A tyrosine on a loop, just ahead of a short strand, marks the site considered here on the Suppressor of fused domain protein from Curtobacterium. The binder is a 75-residue minibinder.

Target sequence: MTLPRVVQDVGWIASFLGADVGAAQQVGEVDGIDLLAISGPKEPFVVVMSAGLAERPIASMFPQELLVTVQADHWEGALILLQTALEVALERGRGFSYGDLVGNSEPLLIGTRISGLIADVNPWLPAESATRRDGREVQTTFVSMLPLTDEELETLTRTPETERDSELGKLDDRDLLNLKR

Starting binder sequence: MKFYPSEKKKITKEQFEKILKKYEDKVFYDEGENAGKIILRKDGKRREYEYNENEEVDEDDEEVKELMKEVDEDE

Every structure and binding verdict here comes from computation rather than experiment. Each candidate carries replacements in the binder and is compared with the parent sequence, the best design so far.

Does Phe3Val+Asp30Ile improve complementarity with the target?

Prediction: Yes, modelled binding improves greatly. The start has no reliable docked arrangement, whereas Val3 in strand 1 now rests on target Arg92, and Ile30 in strand 2 on target Phe62 and Thr131. Trading a carboxylate for hydrocarbon plausibly suits that phenylalanine, though neither replacement is tested alone. Both are carried forward.

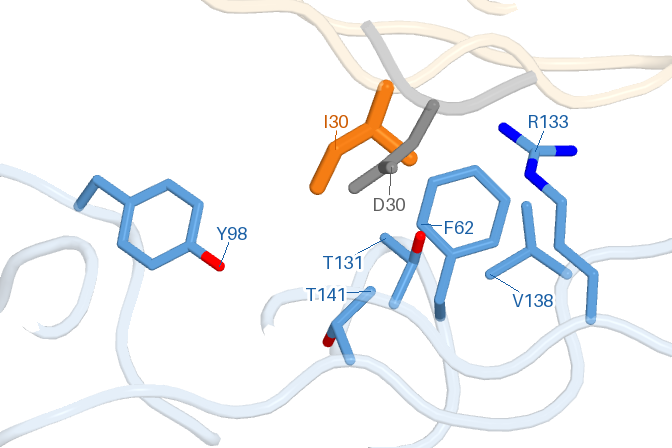
Asp30Ile, with the old side chain gray, the new one orange, and target residues including Phe62 and Thr131 blue. The close-ups each come from a single predicted structure, whose polar contacts are dashed; some don't hold up in repeat predictions, and the text doesn't count them.

Is Lys2Glu+Glu31Ala expected to keep, gain or lose binding?

Prediction: Likely to lose binding. Both strand positions keep their backbone hydrogen bonds, to target Gly103 and Arg133 respectively. Elsewhere, binder Lys37 leaves target Tyr98, while binder Met1 and Ile30 gain packing. These mixed changes do not clearly explain the decline.

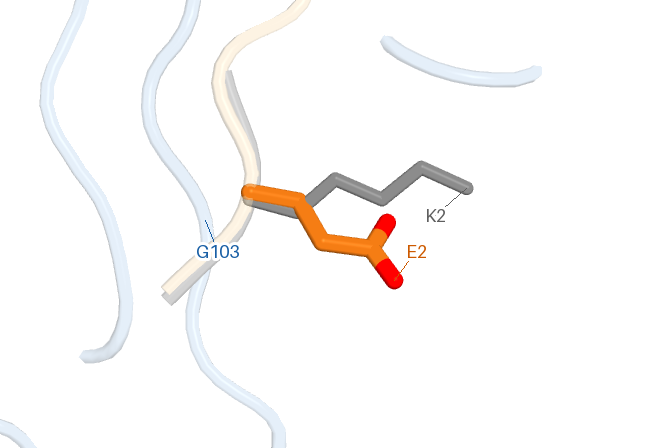
Lys2Glu beside target Gly103.

Does Val3Ala+Glu48Ala favour or disfavour binding?

Prediction: It strongly disfavours computed binding. Ala3 only grazes target Arg92, where valine sits snugly, and position 48 in strand 4 gives up faint contact with target Tyr98 and Gly99. A methyl group may be too small at position 3, and contacts gained elsewhere do not compensate.

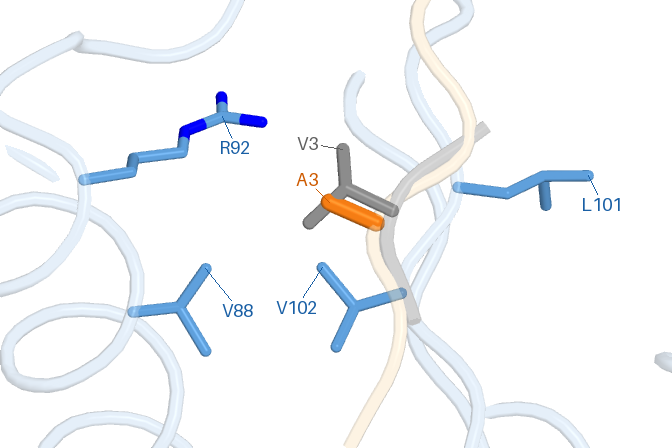
Val3Ala among target Val88, Arg92, Leu101 and Val102.

Does Tyr4Glu+Phe28Val improve the fit at the interface?

Prediction: No, modelled binding worsens sharply, and no dependable complex emerges. In the parent sequence, Tyr4 pairs its backbone with target Leu101 and lies against that residue and target Thr157. Binder Phe28 meets target Tyr98, Val121, Ala127 and Ala130. Removing both rings probably strips away important nonpolar packing.

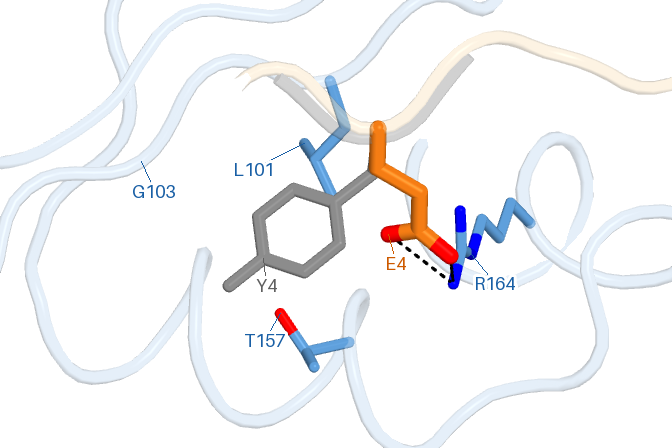
Tyr4Glu near target Leu101 and Thr157.

Should Met1Ser+Glu50Trp keep, gain or lose binding?

Prediction: Likely to lose a great deal, with the binder's placement now uncertain. Binder Met1 ordinarily nestles against target Val102, Asn104 and Leu108, and binder Glu50, in strand 4, against target Met61. Serine may be too short and polar, or tryptophan too bulky.

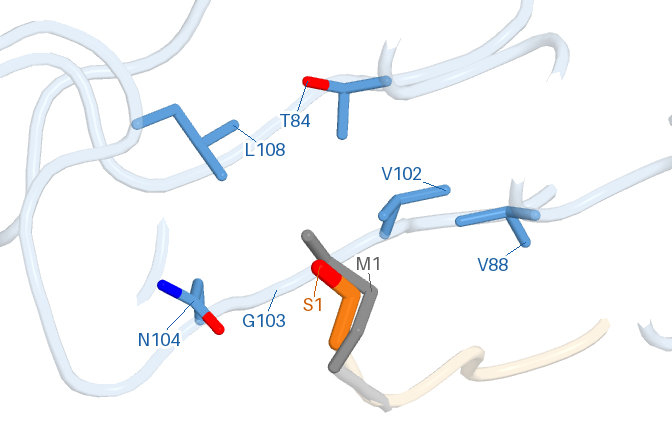
Met1Ser near target Val102, Asn104 and Leu108.

Is binding favoured or disfavoured by Phe28Asn+Ile39Thr?

Prediction: Modelled binding is disfavoured. Asn28 merely brushes target Ala127, giving up phenylalanine's broad contact, and Thr39 in strand 3 scarcely reaches target Tyr98, which isoleucine presses against. Both smaller, more polar residues withdraw from that tyrosine, suggesting that it prefers hydrophobic cover.

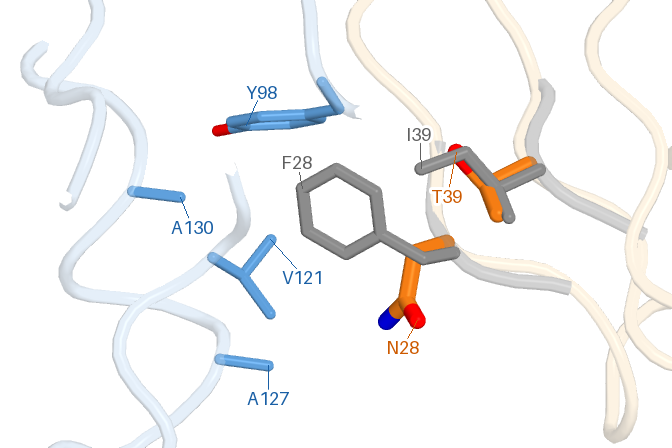
Phe28Asn+Ile39Thr with target Tyr98, Val121, Ala127 and Ala130.

Does Ile30Trp+Arg46Tyr make the interface more complementary?

Prediction: No, computed binding is far worse, without a trustworthy pose. Tryptophan may crowd the space Ile30 occupies beside target Phe62 and Thr131. In strand 4, binder Arg46 pairs its backbone with target Thr162 and forms a salt bridge with target Asp165, a charge pairing that tyrosine cannot supply.

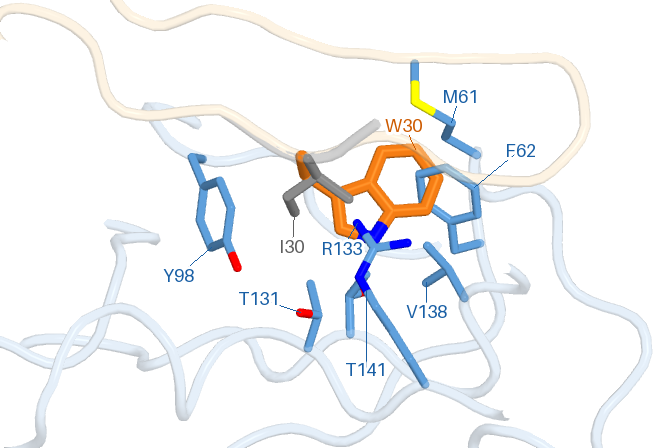
Ile30Trp, laid onto the parent sequence's pose, near target Phe62, Tyr98 and Thr131.

Would Pro5Ile+Ser6Ile be expected to keep, gain or lose binding?

Prediction: Likely to lose heavily, with no settled docking. In this binder loop, Pro5 makes only glancing contact, but Ser6 lies against target Gly99 and hydrogen bonds to target Asp100 and the target Tyr98 backbone. Two branched side chains may distort or crowd a closely fitted loop.

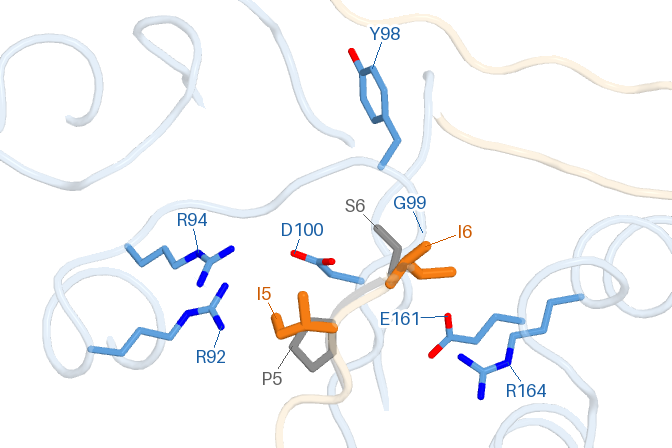
Pro5Ile+Ser6Ile near target Tyr98, Gly99, Asp100 and Glu161.

Does Tyr4Phe+Ser6Pro work for or against binding?

Prediction: It works strongly against modelled binding, leaving the complex unresolved. Phenylalanine retains the ring that meets target Leu101 and Thr157. Proline removes serine's hydroxyl and backbone NH and constrains the loop beside target Asp100, making it the likelier cause on chemical grounds.

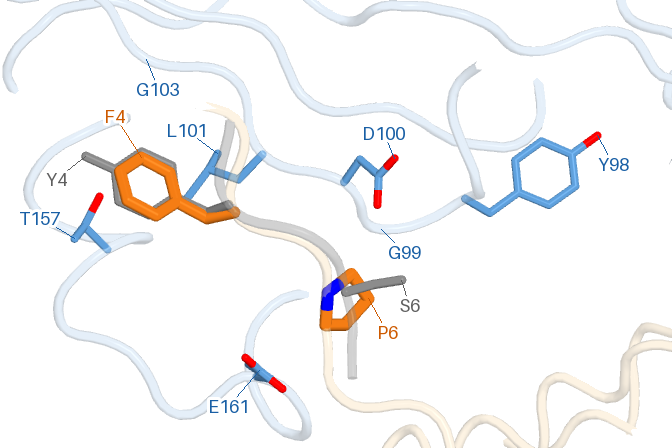
Tyr4Phe+Ser6Pro near target Gly99, Asp100, Leu101 and Thr157.

Does Glu7Lys+Gly36Lys improve complementarity?

Prediction: No, computed binding falls steeply, and no reliable pose remains. Binder Glu7, in a loop, hydrogen bonds through its backbone to target Glu161 despite their like charges, so lysine might seem helpful. However, binder Gly36 in strand 3 lies just within reach of target Met61, and a side chain there may strain the fold. The two effects cannot be separated.

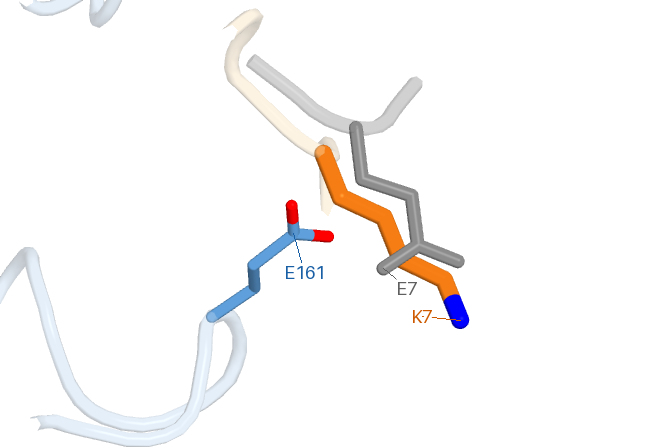
Glu7Lys beside target Glu161.

Is Lys2Thr+Arg46Asn likely to keep, gain or lose binding?

Prediction: Likely to lose substantially, with no convincing placement. Binder Lys2 bonds to target Gly103 through its backbone, which threonine could also do. Asn46 lacks arginine's reach and charge toward target Asp165, so losing that salt bridge is a plausible contributor.

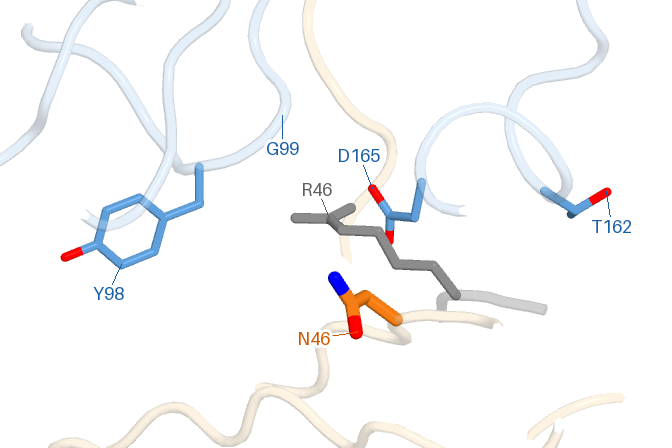
Arg46Asn near target Thr162 and Asp165.

Does Gly36Phe+Lys37Trp favour or disfavour binding?

Prediction: It disfavours modelled binding. Phe36, like glycine, only skims target Met61. Its strand 3 neighbour Trp37 keeps lysine's contact with target Tyr98 and adds target Met61, but binder Ile39 loses its packing on the tyrosine, and binder Ser6 loses hydrogen bonds. The added bulk may unsettle nearby contacts.

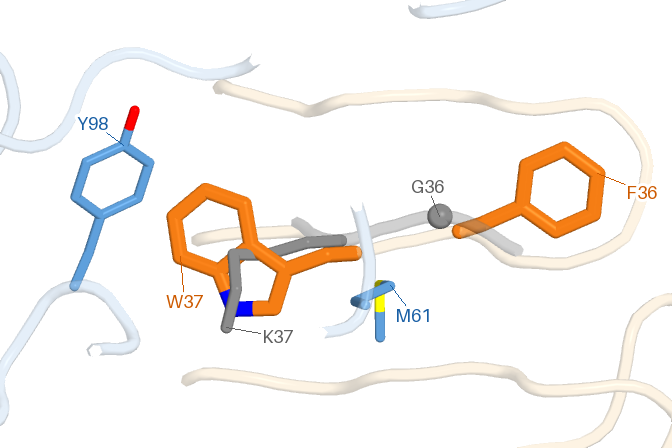
Gly36Phe+Lys37Trp with target Met61 and Tyr98.

Does Val3Ile+Arg41Val give a better match to the target?

Prediction: No, computed binding is much worse, and the docking becomes uncertain. Valine at position 41, in strand 3, cannot reproduce arginine's salt bridge with target Asp165. Isoleucine may also be too large where binder Val3 meets target Arg92.

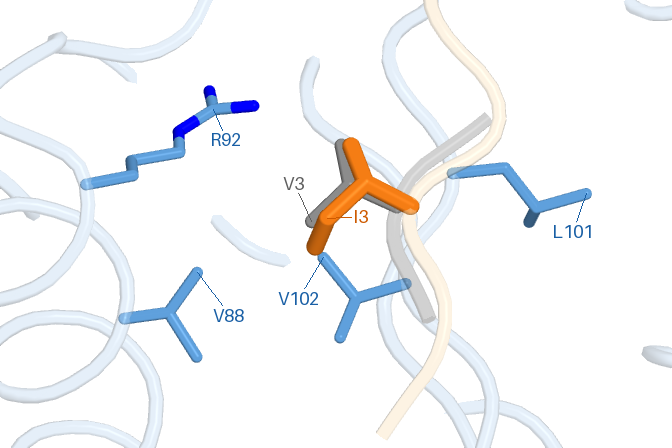
Val3Ile among target Val88, Arg92, Leu101 and Val102.

Should we expect Gly36Ile+Glu50Leu to keep, gain or lose binding?

Prediction: Likely to lose by a wide margin, with no credible complex. Binder Glu50 rests on target Met61, which binder Gly36 only brushes. Hydrophobic side chains would seem to suit methionine, so the contacts do not explain this result, though the binder's backbone may need glycine.

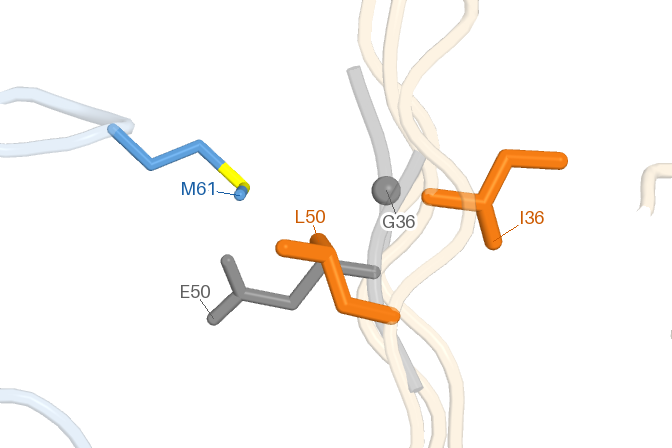
Gly36Ile+Glu50Leu beside target Met61.

Is binding favoured or disfavoured by Tyr4Phe+Lys37Phe?

Prediction: Modelled binding is favoured. Phe4 preserves tyrosine's backbone pairing and its packing against target Leu101 and Thr157. Phe37 keeps contact with target Tyr98 and adds target Met61, while binder Ile39 stays on the tyrosine, unlike in the Trp37 candidate. This packing may outweigh the hydrogen bonds lost from the side chain of binder Ser6, although neither replacement is isolated. Both join the parent sequence.

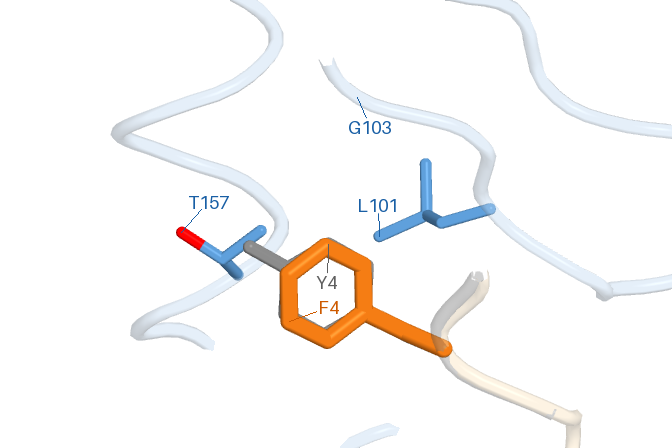
Tyr4Phe with target Leu101, Gly103 and Thr157.

Does Ser6Thr+Gly32Tyr improve complementarity at the interface?

Prediction: No, computed binding worsens greatly. Thr6 keeps serine's contacts and adds hydrogen bonds to the backbone of target Gly99 and Asp100. In another binder loop, Tyr32 turns glycine's faint contact into packing against target Phe62 and Val138, and hydrogen bonds to target Glu137. Binder Ala35 leaves target Met61, but the mostly richer contacts do not explain so large a drop.

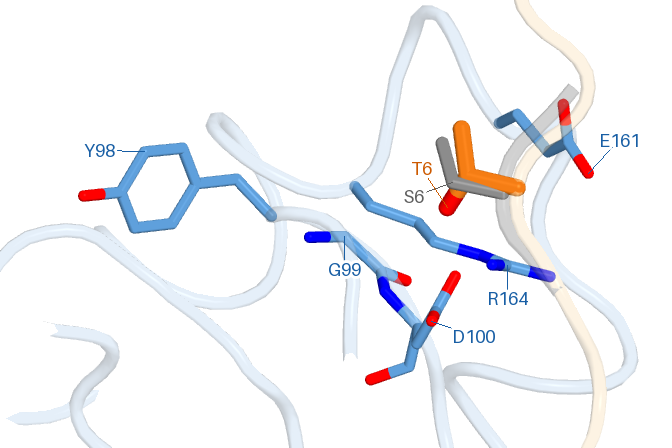
Ser6Thr near target Tyr98, Gly99 and Asp100.

The best design overall carries Phe3Val+Tyr4Phe+Asp30Ile+Lys37Phe and is predicted to bind far better than the start.

Final binder sequence: MKVFPSEKKKITKEQFEKILKKYEDKVFYIEGENAGFIILRKDGKRREYEYNENEEVDEDDEEVKELMKEVDEDE

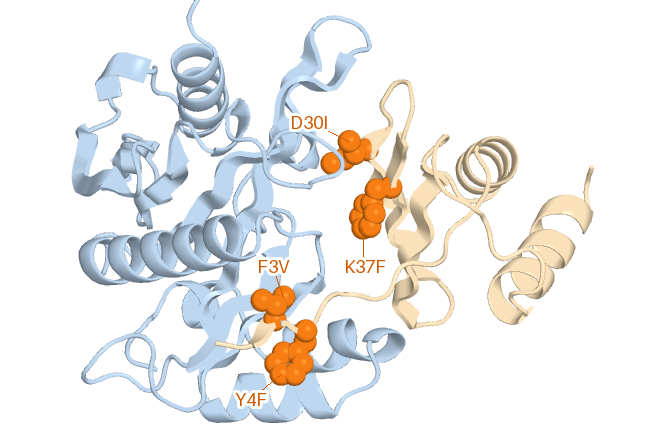
The final complex, with the target pale blue, the binder pale orange and the side chains that differ from the start as orange spheres.

The predictions favour a binder that covers target Tyr98 and its surroundings with hydrophobic side chains. Binder Phe28, Phe37 and Ile39 share that tyrosine, Phe37 also reaches target Met61, and binder Ile30 meets target Phe62, Thr131 and Thr141. Binder positions 2 and 4 pair their backbones with target Gly103 and Leu101, supported by a long nonpolar side chain at position 1, valine at 3 and an aromatic ring at 4, whose hydroxyl appears dispensable. At the acidic part of the site, the favoured design places Arg41 and Arg46 against target Asp165, and its Lys45 against target Glu163.

Because the replacements come in pairs, warnings about single positions remain inferences. The predictions favour keeping binder Ser6 and Gly36, and avoiding smaller or more polar residues at positions 1, 28 and 39, tryptophan at 30 or 37, and the loss of either arginine facing target Asp165. Extra bulk and extra contacts do not by themselves bring better predicted binding.